# Substitutions in an antibody Fv against a Flavobacteriaceae IPExxxVDY family protein

Target, an IPExxxVDY family protein from Flavobacteriaceae (possibly one domain): MIQFDMCESLIILDQSKNGILTFCNRSKLFQLIFNNLCFELYEWELDAFKEYIHQLDASYWEKQLKHWSQQRKIPISVGKKHFIVLVNKEELIEIKQLLRYEKLQPELIGYHDIDYTFIEN

Starting Fv, numbered sequentially along each chain: VH: EVQLVESGGGLVQPGRSLRLSCTTSGFKFEYSGISWFRQAPGKGLEWVGFIDKRLFGGTAEYAAFVKGRFTISRDDSRSIAYLQMTSLKPEDTAVYYCSRLNENSPDKEYWGQGTLVTVSS VL: DILMTQTPLSLSVTPGQPASISCKSSQSLVNYFGLTQLYWYLQKPGQSPQLLIYEVSYRASGVPERFSGSGSGTDFTLKIRRVEAEDVGVYYCMQRVQDPRTFGQGTKVEIK

All structures and binding effects described here, however plausible, are computed predictions and have not been measured.

1. The first variant combines heavy-chain F56L with light-chain F33W. In the starting design, heavy-chain Phe56 lies against target Tyr52, Ser77 and Gly79, and light-chain Phe33 sits among target Trp61, Leu65, Trp68, Pro75 and Ile84. The variant ranks far worse than the start. No reliable complex is modelled, so crowding by the larger tryptophan is only one possible cause.

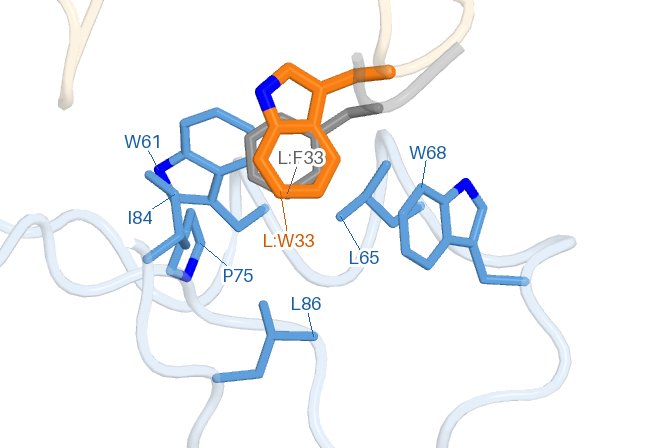
Light-chain F33W, with the old side chain gray, the new one orange, and target residues including Trp61, Trp68 and Ile84 blue. Throughout, dashed lines are the polar contacts of just the one model drawn; the text counts only contacts that most of the models share.

2. Light-chain F33Y/L35R alters the same phenylalanine together with a leucine that touches target Gln64 and Leu65. The pair is predicted to diminish binding sharply. The antibody's placement is uncertain, but both substitutions bring polar groups to a largely hydrophobic patch, where burying them may be costly.

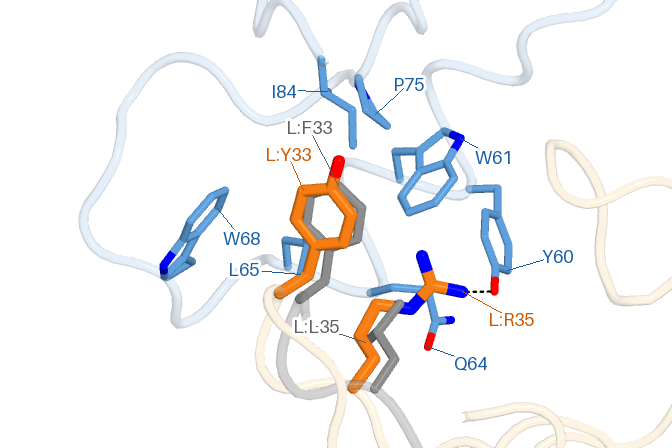
Light-chain F33Y/L35R near target Trp61, Gln64, Leu65 and Trp68.

3. Heavy-chain G26N/R54H replaces a glycine with no persistent target contact and an arginine that rests on target Trp44. This variant is inferior by the score. Histidine still meets Trp44, but heavy-chain Lys28 loses its salt bridge to target Glu51, and light-chain Tyr58 leaves target Lys63. These indirect losses may contribute.

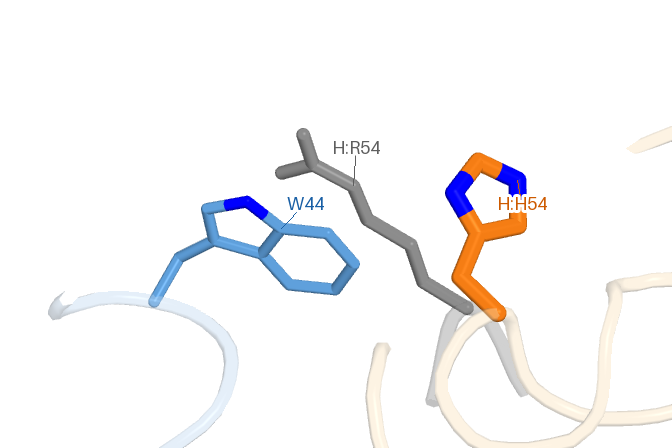
Heavy-chain R54H beside target Trp44.

4. Light-chain L35G/E55W changes the leucine next to target Gln64 and Leu65, and a glutamate that hydrogen-bonds to target Tyr60 and Gln64. The result is a poorer predicted binder. Glycine only grazes Gln64, tryptophan contacts Tyr60 and Gln64 without hydrogen bonds, and light-chain Tyr58 also loses its hold on Gln64. Dismantling this network probably outweighs new contacts from heavy-chain Asp52 and Phe56 to target Lys81.

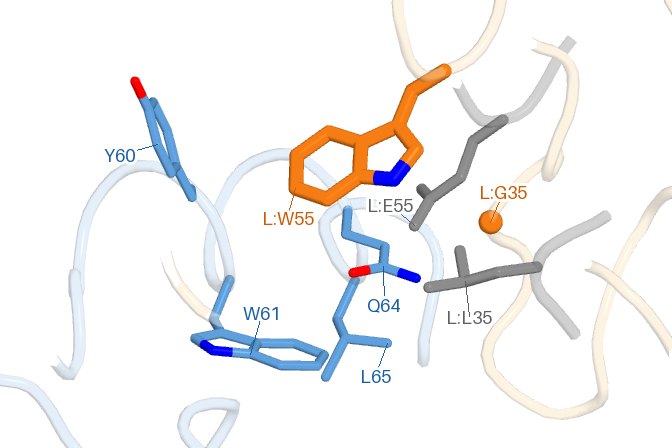
Light-chain L35G/E55W with target Tyr60, Gln64 and Leu65.

5. Heavy-chain K108E, at a position without lasting target contact, accompanies light-chain L35Y, at the leucine adjoining target Gln64 and Leu65. The combination is predicted to destabilize the complex greatly. It yields no dependable binding geometry; tyrosine may be too bulky here, although the charge reversal could also matter.

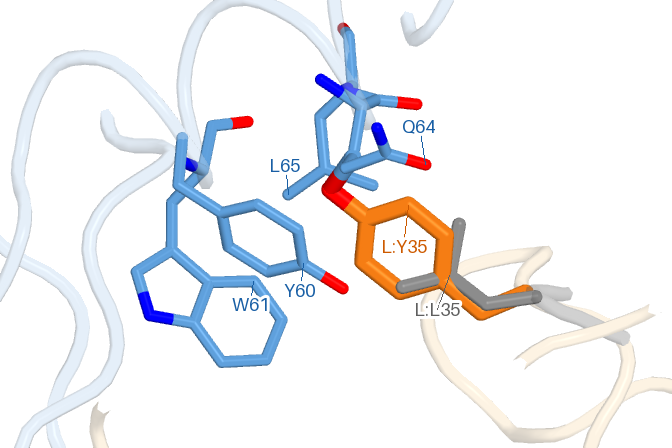
Light-chain L35Y near target Trp61, Gln64 and Leu65.

6. In heavy-chain L55F/F56Y, the original leucine touches target Ala48, and the original phenylalanine touches target Tyr52, Ser77 and Gly79. The variant ranks worse. The new Phe55 also reaches target Glu45, while Tyr56 hydrogen-bonds to Ser77 but gives up Tyr52. The added polar bonds may not repay the lost aromatic packing.

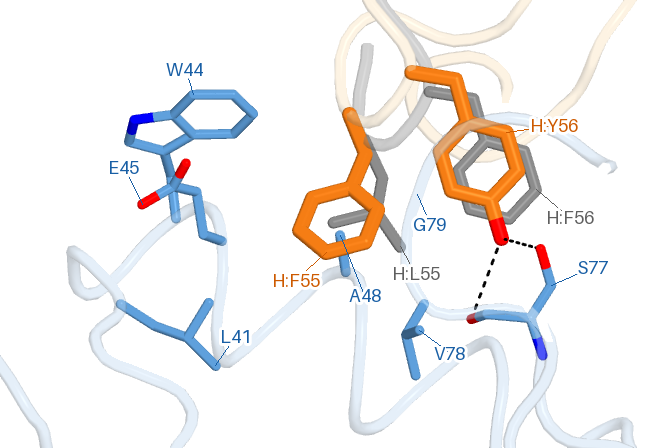
Heavy-chain L55F/F56Y with target Glu45, Ala48, Ser77 and Gly79.

7. Heavy-chain F56L is next paired with light-chain Y54R, which replaces a framework tyrosine lying against target Tyr60. This variant is far inferior by the score. Without a trustworthy model of the complex, the cause is unclear, though each substitution removes an aromatic ring that met a target tyrosine.

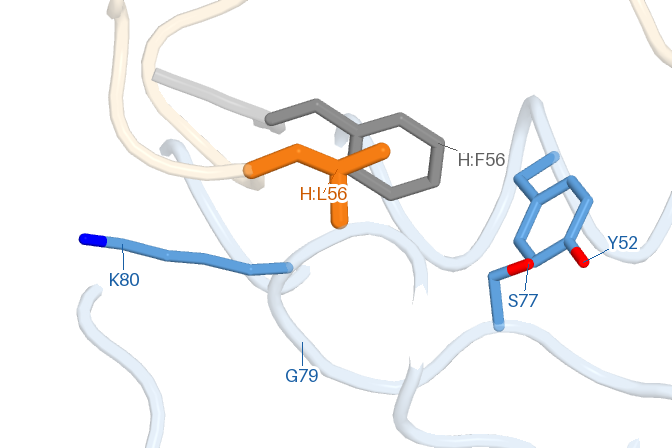
Heavy-chain F56L near target Tyr52, Ser77 and Gly79.

8. Heavy-chain Y31W changes a tyrosine lying along target Asp47, Ala48 and Glu51, and light-chain Y58Q changes one that contacts target Lys63 and hydrogen-bonds to Gln64. Together they give a much poorer predicted binder. New contacts cannot be assigned with confidence. Both tyrosines rest on helical surfaces, which may fit a larger ring or a flexible amide less well.

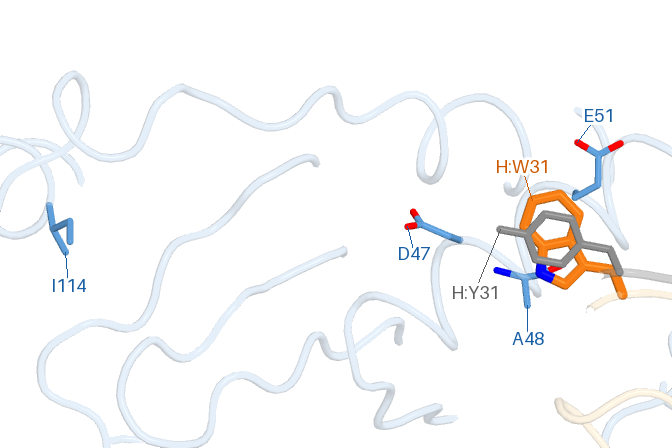
Heavy-chain Y31W beside target Asp47, Ala48 and Glu51.

9. Heavy-chain S32W and light-chain L29V both replace residues that make no consistent contact with the target. The variant ranks better and becomes the current lead. Heavy-chain Trp32 now lies against target Gln55, which also gains a hydrogen bond with the heavy-chain Tyr31 backbone. Elsewhere, heavy-chain Asn104 hydrogen-bonds to target Trp61, and light-chain Tyr32 meets target Ile84. The indole plausibly fills unused space, although light-chain Val29, still away from the target, could help by reshaping its loop.

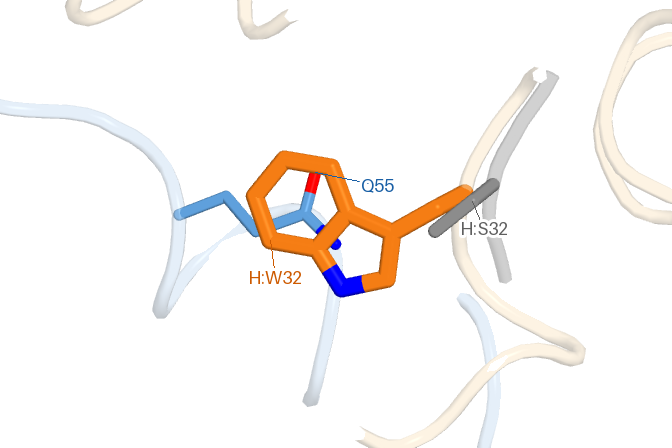
Heavy-chain S32W beside target Gln55.

10. On this background, heavy-chain F29L alters a residue with no regular target contact, and light-chain Y32I alters the tyrosine against target Ile84. The pair is predicted to boost binding and is carried forward in the current lead. The leucine remains off the target, the isoleucine only brushes Ile84, and heavy-chain Lys53 gains a hydrogen bond to target Gln55. Meanwhile, heavy-chain Lys28 loses its salt bridge to target Glu51, heavy-chain Phe56 leaves target Gly79, and light-chain Phe33 leaves target Leu65. These contacts do not clearly explain the gain.

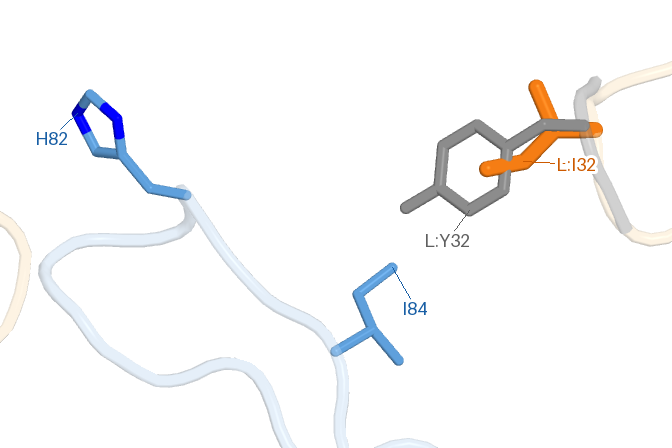
Light-chain Y32I near target His82 and Ile84.

11. Heavy-chain K53A/E103I replaces the lysine bonded to target Gln55 and a glutamate that skims target Tyr60 and Trp61. It ranks far worse than the current lead. Neither new residue engages the target. The heavy-chain Tyr31 backbone bond to Gln55 also disappears, as do the heavy-chain Asp52 salt bridge to target Lys81 and the heavy-chain Leu55 contact with target Tyr52, suggesting a wider disturbance of these loops.

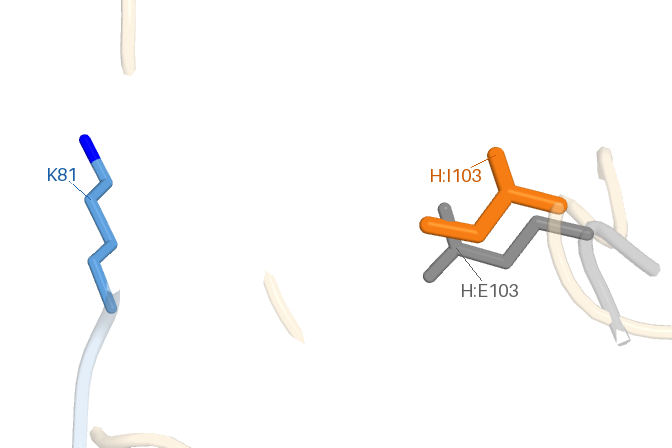
Heavy-chain E103I with target Lys81.

12. Heavy-chain F56Q changes the ring now touching target Tyr52, Ser77 and Lys81, while light-chain Y58T changes the tyrosine on target Lys63 and Gln64. The substitutions are predicted to destabilize the complex. Glutamine trades the ring's packing for a hydrogen bond to the target Gly79 backbone, and threonine makes no sustained contact. Heavy-chain Asp52 and Lys53 also lose their bonds to the target. Smaller polar residues appear to be poor replacements for one or both rings.

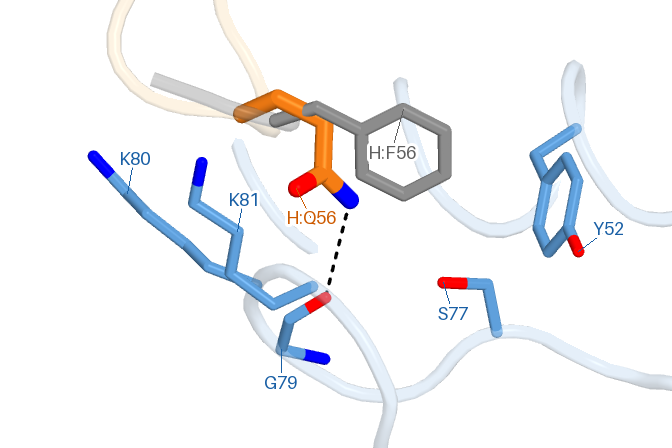
Heavy-chain F56Q near target Tyr52, Ser77, Gly79 and Lys81.

13. Heavy-chain K53N and light-chain L35I replace the lysine bonded to target Gln55 and the leucine against target Gln64 and Leu65. The variant is markedly inferior by the score. Asparagine loses the Gln55 bond, whereas isoleucine keeps the leucine's partners and adds target Trp61. Asparagine is probably too short to stand in for lysine, though isoleucine may carry its own cost.

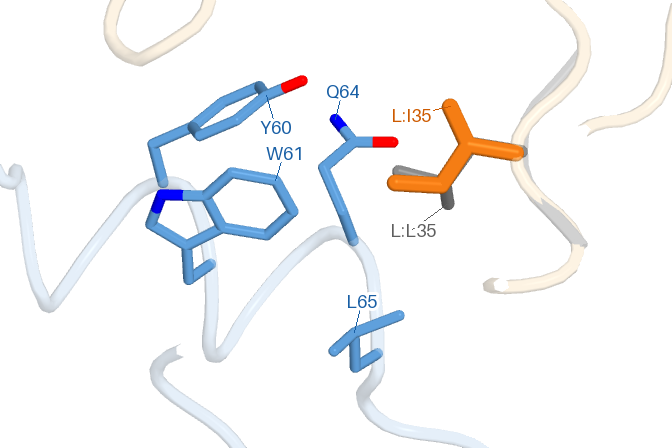
Light-chain L35I beside target Trp61, Gln64 and Leu65.

14. Heavy-chain F56W enlarges the ring against target Tyr52, Ser77 and Lys81. Its partner, light-chain F33M, replaces a residue that contacts target Trp61, Trp68, Pro75 and Ile84 and whose backbone hydrogen-bonds to Trp68. The variant is a poorer predicted binder. Tryptophan retains the earlier contacts and adds target Lys80, but methionine keeps only the packing with Trp68 and Pro75. Incomplete filling of this hydrophobic patch is a likely reason, though the substitutions are not tested apart.

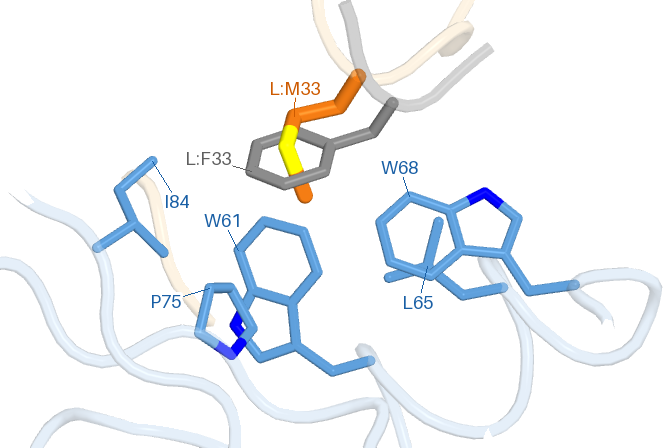
Light-chain F33M among target Trp61, Trp68, Pro75 and Ile84.

15. Light-chain L35I/A60E changes the leucine at target Gln64 and Leu65, along with an alanine that has no stable target contact. It is predicted to diminish binding. Glutamate stays off the target, and isoleucine again reaches target Trp61. However, light-chain Phe33 leaves Trp61, heavy-chain Asn104 loses its hydrogen bond to that residue, and light-chain Glu55 loses its bond to Gln64. The β-branched side chain may unsettle its neighbours. If A60E is roughly neutral, the steeper fall in variant 13 points to an additional cost from heavy-chain K53N.

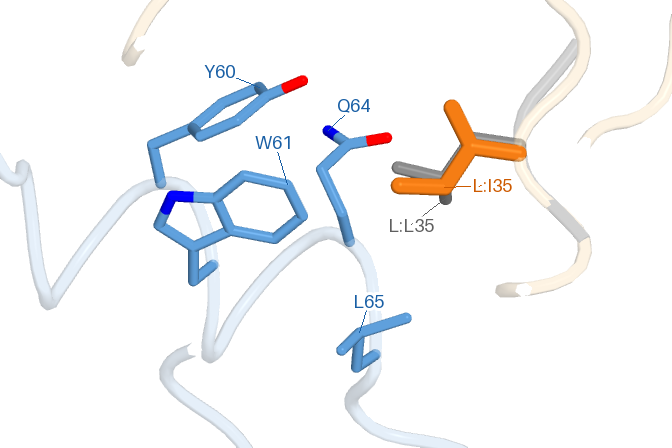
Light-chain L35I with target Tyr60, Trp61, Gln64 and Leu65.

The best design is variant 10, which carries heavy-chain F29L/S32W and light-chain L29V/Y32I and ranks far better than the start. Its interface is modelled with confidence.

Final sequence: VH: EVQLVESGGGLVQPGRSLRLSCTTSGFKLEYWGISWFRQAPGKGLEWVGFIDKRLFGGTAEYAAFVKGRFTISRDDSRSIAYLQMTSLKPEDTAVYYCSRLNENSPDKEYWGQGTLVTVSS VL: DILMTQTPLSLSVTPGQPASISCKSSQSVVNIFGLTQLYWYLQKPGQSPQLLIYEVSYRASGVPERFSGSGSGTDFTLKIRRVEAEDVGVYYCMQRVQDPRTFGQGTKVEIK

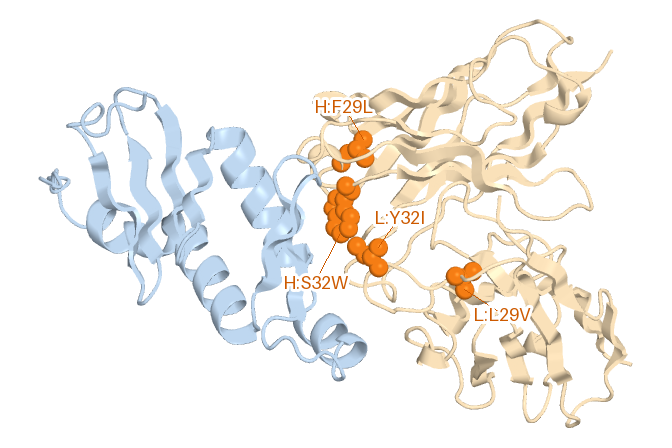
The final complex, with the target pale blue, the binder pale orange, and side chains that differ from the start shown as orange spheres.

The predictions favor keeping the established hydrophobic contacts: light-chain Phe33 among target Trp61, Trp68, Pro75 and Ile84, light-chain Leu35 against target Gln64 and Leu65, and heavy-chain Phe56 against target Tyr52, Ser77 and Lys81. They also favor tyrosines on the target's helices at heavy-chain position 31 and light-chain positions 54 and 58. The preferred polar partners are light-chain Glu55 for target Tyr60 and Gln64, heavy-chain Asp52 for target Lys81, and heavy-chain Asn104 for target Trp61. Predicted gains coincide with surrounding target Gln55 by a large ring at heavy-chain position 32, a long hydrogen-bond donor at heavy-chain position 53 and the heavy-chain Tyr31 backbone.

The predictions disfavor resizing the central hydrophobic residues, making them polar, or shortening heavy-chain Lys53, even when new contacts appear. Because the substitutions come in pairs, these preferences are inferences, but they point toward building from unused or peripheral loop positions while preserving the core.